# A helical minibinder against a carboxypeptidase regulatory-like domain

A phenylalanine on a β-strand, just beyond a pair of prolines, marked the binding site on the target, a carboxypeptidase regulatory-like domain-containing protein from Planctomycetia. The starting design, a minibinder of 65 residues, laid two helices across this strand and the surrounding surface.

Target sequence: MTLVGVRDKVGLGPILLVALLLGCSGDTGPQRYRVSGTVTHQGTPVPIGTIQFTPDASQGNSGPPAFSDIKDGKYDTDVTGKGFIGGPHIVAVDAFSGQNIDPDLLPSGKPLLLGYQKAFDLPKNQDVTLDLELTAK

Starting binder sequence: QDLVDFIEFEMKQMIKAMKYYIYLKKKGGDDDDEEEAEKMLQFLIKRFINFIKNFIEQLIYYLKQ

Structure prediction before any mutation:
Amino acid sequence: MTLVGVRDKVGLGPILLVALLLGCSGDTGPQRYRVSGTVTHQGTPVPIGTIQFTPDASQGNSGPPAFSDIKDGKYDTDVTGKGFIGGPHIVAVDAFSGQNIDPDLLPSGKPLLLGYQKAFDLPKNQDVTLDLELTAK
Amino acid sequence: QDLVDFIEFEMKQMIKAMKYYIYLKKKGGDDDDEEEAEKMLQFLIKRFINFIKNFIEQLIYYLKQ
């Protein structure tokens, strides 16, 4: 439908802008699900670390990452993080020894393994338990 | 505020890695410690680049909402 036309260059802009401002009243974000589990390195629970699940853009996925702290070989996104959306993800782990702590320079001890990555396909509609055994290289 | 939480989480991890690099430079005098410090520097550079890429991808995602 075309509007009858001498008034169209200014009158629609303000109405569209107001409509955009009003459209923000129901802000239900995407459903997130909990991921939890264990992380081991060479068979030993990782004392201190972090785990992150990033949607894999190379597989067409997009969205916010999930993440959690690792403590004593365990992690839970409901306790110290944010849950996942689902689909293909890249899991990333940084693991520290918790030994030889220096509060200024080694707050979590010497690193065990930094920058571990692995691809996983996460379910889209349920919580999941995911256990990881870190392998060098 | 998912972007803020992501930034805080990533900054904490990069700071820990940066502190380990400084530790190796302060305590090192050995060739092995200097070699590991160089590897840590290259790791930090790659991690910062990946952080920027992930941040931009999240911005694009939220702009499409």
């Amino acid at each position: 439908m075309t509007l009858v036309g001498v008034r169209d260059k200014v009158g629609l802009g303000p109405i569209l802008l107001v409509a955009l401002l009003l459209g923000c009243s129901g802000d239900t974000g995407p459903q997130r699900y909990r991921v939890s589990g264990t992380v081991t390195h060479q068979g030993t629970p990782v004392p201190i670390g972090t785990i992150q699940f990033t949607p894999d853009a190379s597989q067409g996925n997009s969205g916010p990452p999930a993440f959690s702290d690792i403590k004593d070989g365990k992690y839970d996104t409901d306790v110290t993080g944010k849950g996942f959306i689902g689909g293909p993800h890249i899991v990333a782990v940084d693991a520290f020894s918790g030994q030889n702590i220096d509060p200024d320079l080694l707050p979590s001890g010497k690193p065990l393994l930094l920058g571990y990555q692995k691809a996983f396909d996460l379910p889209k509609n349920q919580d999941v338990t995911l256990d990881l055994e870190l392998t060098a290289k | 505020q998912d972007l803020v939480d992501f930034i805080e989480f990533e900054m904490k991890q990069m700071i820990k890695a940066m502190k380990y690099y400084i530790y190796l430079k302060k305590k090192g005098g050995d060739d092995d410690d200097e070699e590991e410090a160089e590897k840590m520097l290259q790791f930090l550079i790659k991690r910062f680049i990946n952080f920027i890429k992930n941040f931009i991808e999240q911005l694009i995602y939220y702009l499409k909402q």

All structures and changes in binding described here were computed, and none was measured experimentally. Each variant was made from, and compared with, the best design so far, called the working design. Substitutions always refer to the binder.

## The first helix and the central strands

F9V+Y23I replaced two aromatic residues of the first helix: F9, which lay against target T50, F67 and S68, and Y23, which rested on target L105 and L106. Predicted affinity decreased sharply. The binder could no longer be placed reliably, so no new contacts could be assigned. The smaller, β-branched side chains may have weakened both the packing and the helix.

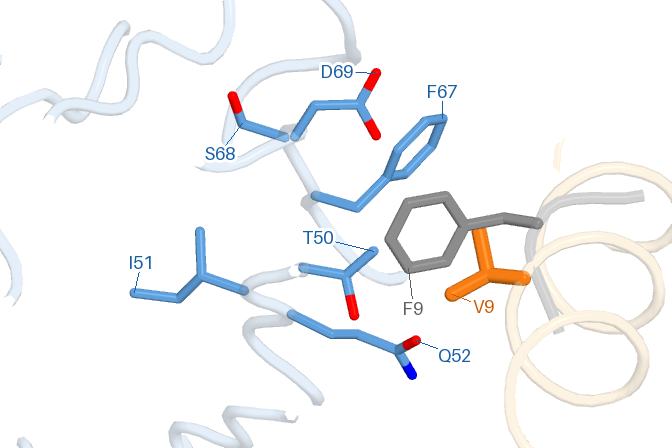
F9V beside target T50, F67 and S68, with the old side chain gray, the new one orange and target residues blue. Each close-up shows one of several predicted models, with close polar atoms joined by dashes; the text counts only contacts that most of the models share.

In Q13N+E57D, both side chains lost a methylene. Binder Q13 had packed against and hydrogen-bonded to target T50, while E57, on the second helix, had grazed target A57. Predicted affinity was essentially unchanged, and the starting design stayed. N13 touched T50 without the hydrogen bond, D57 made no lasting contact, and binder K12 gained a salt bridge to target D69. The hydrogen bond appeared dispensable.

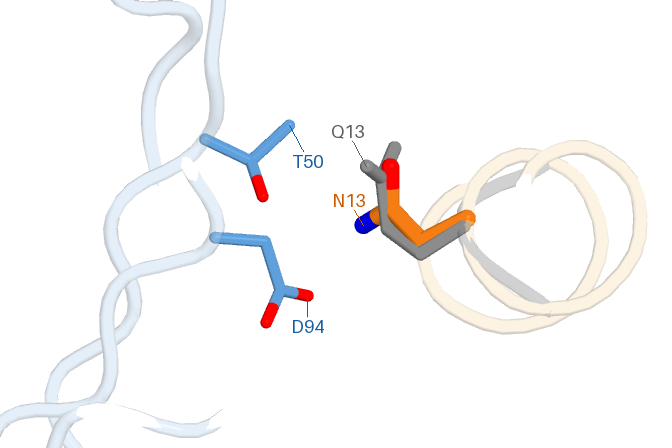
Q13N near target T50 and D94.

A17L enlarged a first-helix alanine that had no consistent contact with the target. The variant outperformed the starting design in silico and became the working design. L17 reached target L114, probably burying nonpolar surface that alanine had left uncovered. Binder K16 and K19 also gained contacts with target P107 and D104, respectively, although Q13 lost its hydrogen bond.

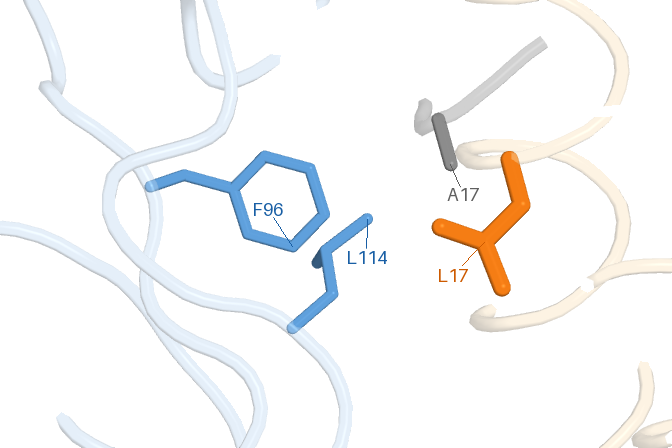
A17L with target F96 and L114.

## The proline-containing loops

I7L+Y61K altered I7, which had no stable target partner, and Y61, which covered target P30, S62, G63 and P64 from the end of the second helix. Predicted affinity decreased, and the pair was dropped. L7 remained unengaged, K61 only brushed S62 and G63, and the binder shifted, exchanging several contacts elsewhere. A flexible, charged chain was probably a poor substitute for a ring against proline and glycine.

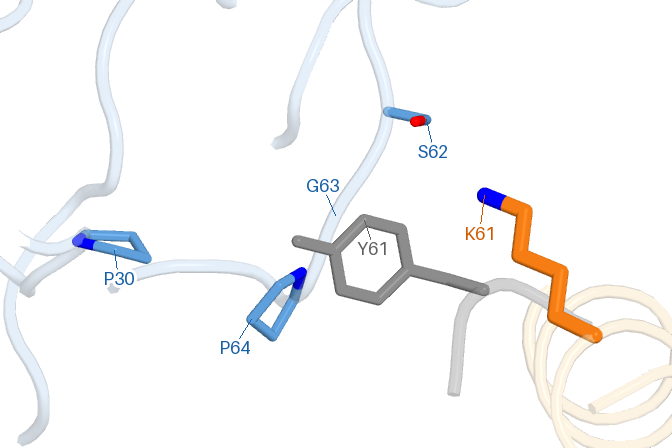
Y61K at target P30, S62, G63 and P64.

L59V+Y61W changed the same tyrosine along with L59, which lightly touched target L22. Predicted affinity increased, and both substitutions entered the working design. W61 kept the tyrosine's partners and added target I85, V59 had no steady partner, and binder D2 came close to the like-charged target D27. The broader ring was the likelier source of the gain, though neither substitution was tested alone.

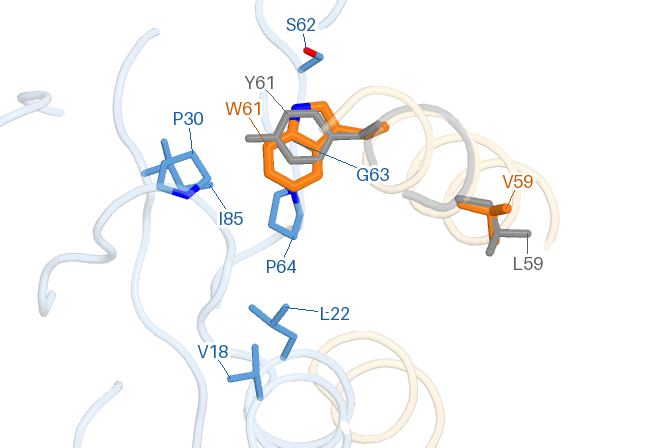
L59V+Y61W among target L22, P30, P64 and I85.

Across the interface, K19I+Y20I replaced first-helix residues facing another target loop, where K19 met L105 and P107, and Y20 met L106 and P111. This variant underperformed by a wide margin in silico. I19 retained only L105, I20 touched target F96 and L106, and binder I22 and Y23 each lost a loop contact. Short, branched side chains apparently could not span the loop, despite being hydrophobic.

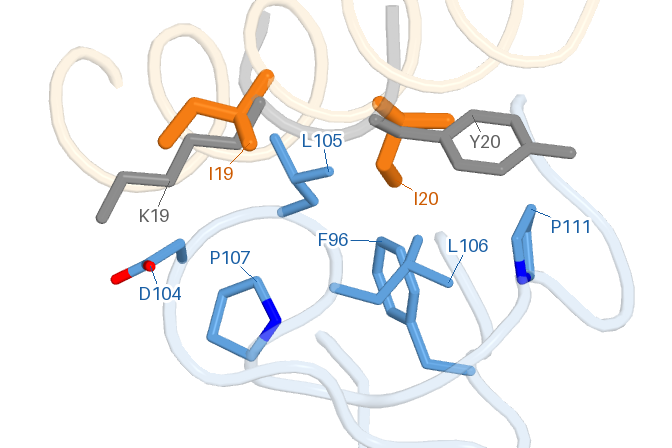
K19I+Y20I against target F96, L105, L106, P107 and P111.

R47G+Q58F involved two second-helix residues: R47, salt-bridged to target D94, and Q58, which lay on target P64 and P65. The pair was expected to reduce affinity and was not kept. G47 lost touch with the target, while F58 met the same prolines as before. Loss of the salt bridge, or glycine's tendency to loosen a helix, may have outweighed anything the ring offered.

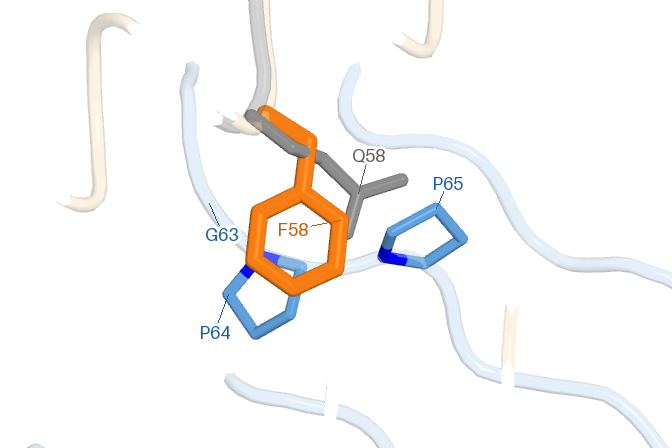
Q58F beside target G63, P64 and P65.

## The strand surface and its borders

F9E put a carboxylate in place of the ring lying on target T50, F67 and S68. Predicted affinity fell. Of those partners E9 kept only F67, and it sat near the negative charge of target D69. Binder W61 also lost target I85. This single substitution suggested that the patch preferred a large nonpolar group, with charge repulsion a probable added cost.

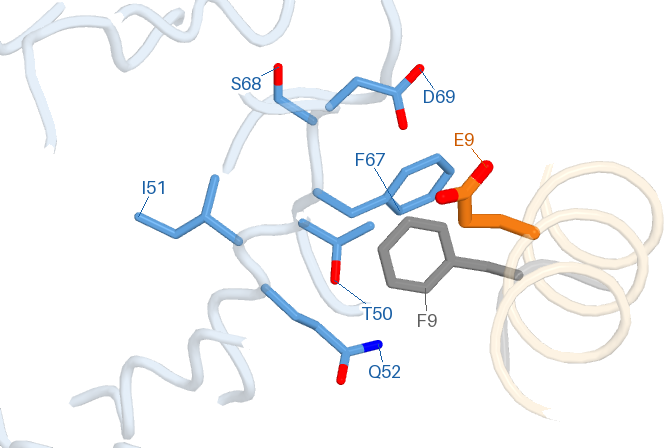
F9E with target T50, F67, S68 and D69.

F43W enlarged a second-helix ring that rested on target L114 and G115. The variant underperformed the working design in silico. W43 touched the same residues, so the contacts did not explain the result, though the indole may have been too bulky.

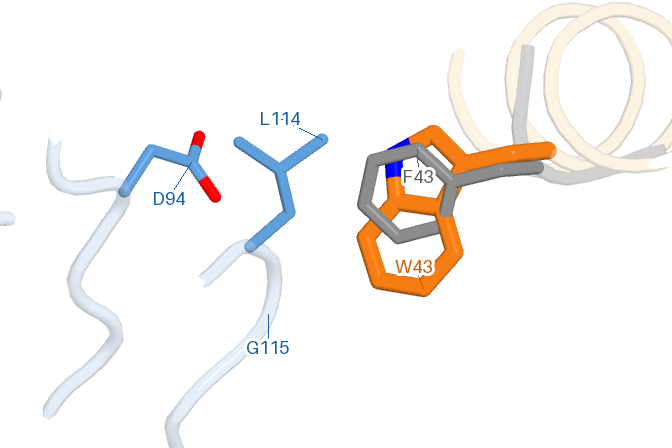
F43W near target D94, L114 and G115.

K12R exchanged a first-helix lysine that was in only marginal contact with target D69. Predicted affinity held level, and lysine was retained. R12 formed a salt bridge with D69, whose benefit was perhaps offset by the cost of desolvating and ordering the charged groups.

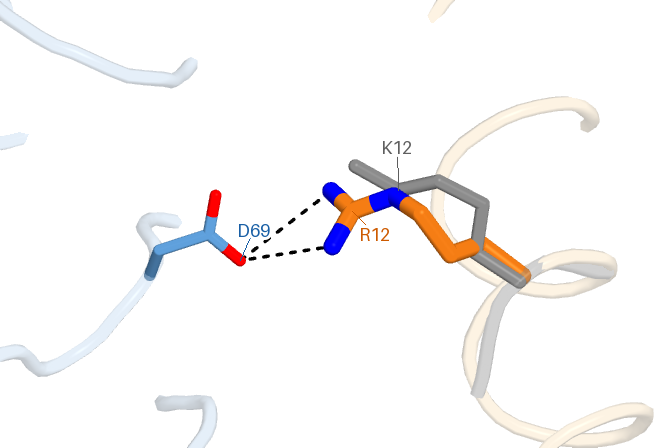
K12R opposite target D69.

F6L+R47K altered F6, which sat on target P65 and F67, and R47, the partner of target D94. Together they were expected to reduce affinity. L6 kept both neighbors and K47 kept the salt bridge, while binder Q58 traded packing on target P64 for a hydrogen bond to the G63 backbone. These similar contacts offered no clear cause, and the loss could not be assigned to either position.

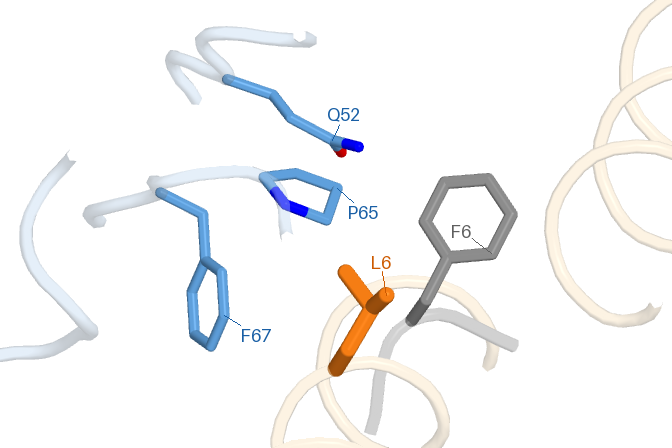
F6L among target Q52, P65 and F67.

F6M+M40Q replaced the same ring together with M40, a second-helix contact of target L114. Predicted affinity decreased. M6 held P65 but lost F67, and Q40 scarcely reached L114. Either the missing aromatic contact or a polar amide facing leucine could have been responsible.

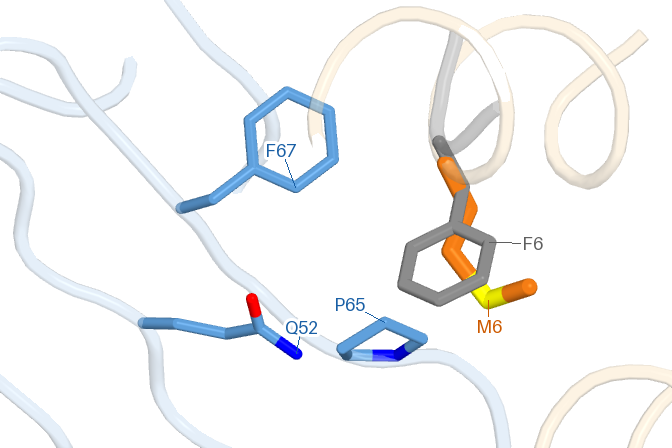
F6M beside target Q52, P65 and F67.

In K19R+Y62L, the original lysine lay along target L105 and P107, and the tyrosine against target P64. The variant underperformed in silico. R19 kept L105 and hydrogen-bonded to the backbone of target D104 but left P107, while L62 made no sustained contact. Binder K16 also lost its hydrogen bond to target S108. Reduced coverage of the prolines plausibly cost more than the new bond returned.

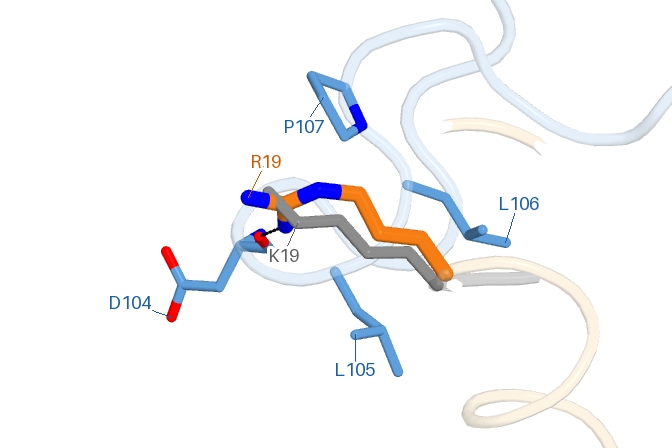
K19R along target D104, L105, L106 and P107.

Q13P+K27F changed Q13, which touched target T50, and K27, which stood near the like-charged target K110. Predicted affinity declined, leaving the working design as it was. P13 met target D94 and F27 met target L105, while binder Y23 and F43 lost target K110 and G115, respectively. Proline lacks a backbone amide hydrogen and probably disturbed the first helix, which could have masked any relief of repulsion.

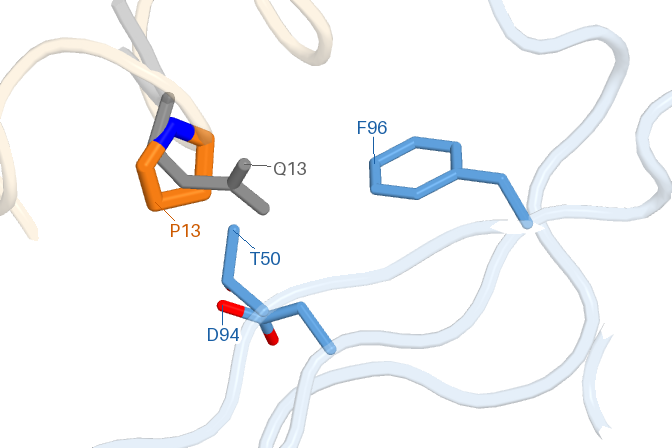
Q13P near target T50, D94 and F96.

## The amino terminus and the contacts around target L114, T50 and L105

Q1S+F43L shortened the terminal Q1, which had no regular target contact, and removed the ring lying on target L114 and G115. Predicted affinity increased greatly, and both substitutions were carried forward. S1 settled against target G23, and L43 kept only L114. Hydrogen bonds appeared from binder E10 to target Q52 and from binder Y62 to target R32. A smaller residue 43 may have let the helices seat better, consistent with F43W, but the serine's share could not be separated.

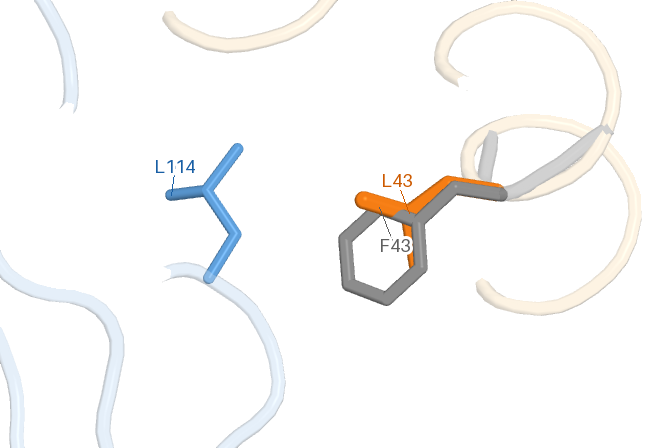
F43L at target L114, with the previous binder superposed on the new pose.

Q13M placed a nonpolar chain where glutamine touched target T50. The variant performed on a par with the working design in silico and was not adopted. M13 kept T50 and extended to target D94 and F96, suggesting that extra packing on this partly polar patch was worth little.

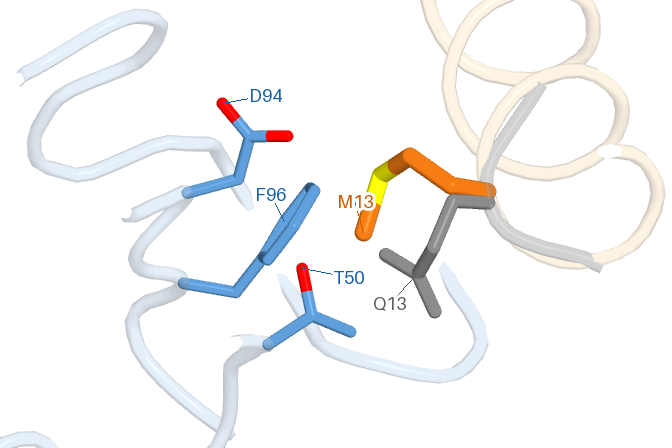
Q13M among target T50, D94 and F96.

D2E lengthened an aspartate that formed salt bridges with target R32 and K82 and a backbone hydrogen bond to the like-charged target D27. No appreciable change in affinity was predicted, and aspartate stayed. E2 retained only the bridge to R32, so lost attraction and relieved repulsion may have canceled.

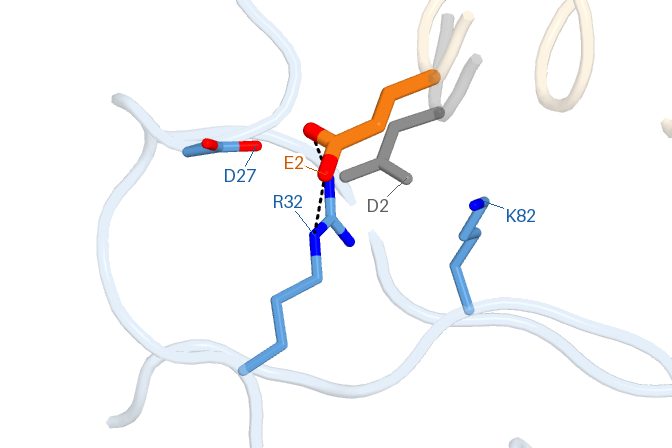
D2E with target D27, R32 and K82.

I22W introduced a large ring where isoleucine leaned on target L105. Predicted affinity remained about the same, and the substitution was left out. W22 found no partner beyond L105, so its added surface presumably went unused.

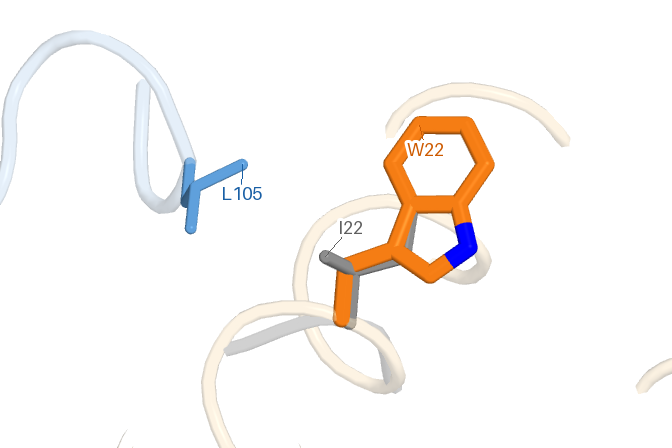
I22W beside target L105.

## The interface as a whole

The best design overall carried Q1S+A17L+F43L+L59V+Y61W. It far outperformed the starting design in silico, and its interface was modeled with confidence.

Final binder sequence: SDLVDFIEFEMKQMIKLMKYYIYLKKKGGDDDDEEEAEKMLQLLIKRFINFIKNFIEQVIWYLKQ

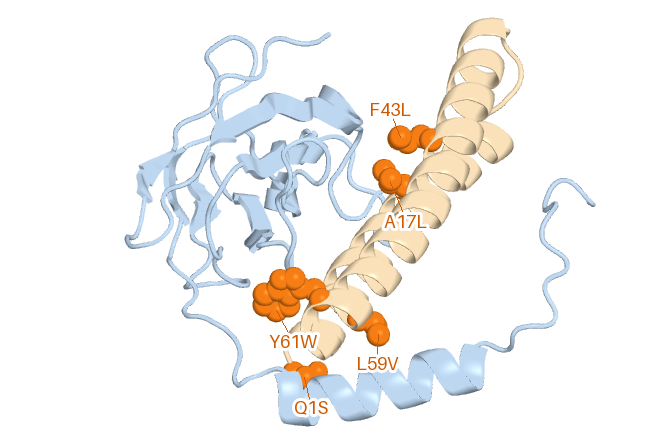
The final complex, with the target pale blue, the binder pale orange and side chains that differ from the start as orange spheres.

The predictions favored a binder with aromatic rings on the central strands and the adjacent proline loop: F9 on target T50, F67 and S68, F6 on P65, W61 across P30, P64 and I85, and Y62 beside P64. Around target L114 they favored medium-sized nonpolar side chains, namely binder L17, M40 and L43. The target loop from L105 to P111 was best served by the reach of binder K19, Y20 and Y23, while binder R47 complemented target D94, and an acid at binder position 2 met target R32. Single substitutions supported the preferences at positions 9, 17 and 43, whereas most of the others were inferred from pairs.

The predictions disfavored an acid at position 9 and tryptophan at 43, as well as variants that stripped rings from the loop contacts, made position 40 polar, or put glycine or proline within a helix. Added contacts or bulk alone, as with R12, M13 and W22, brought no predicted gain in affinity.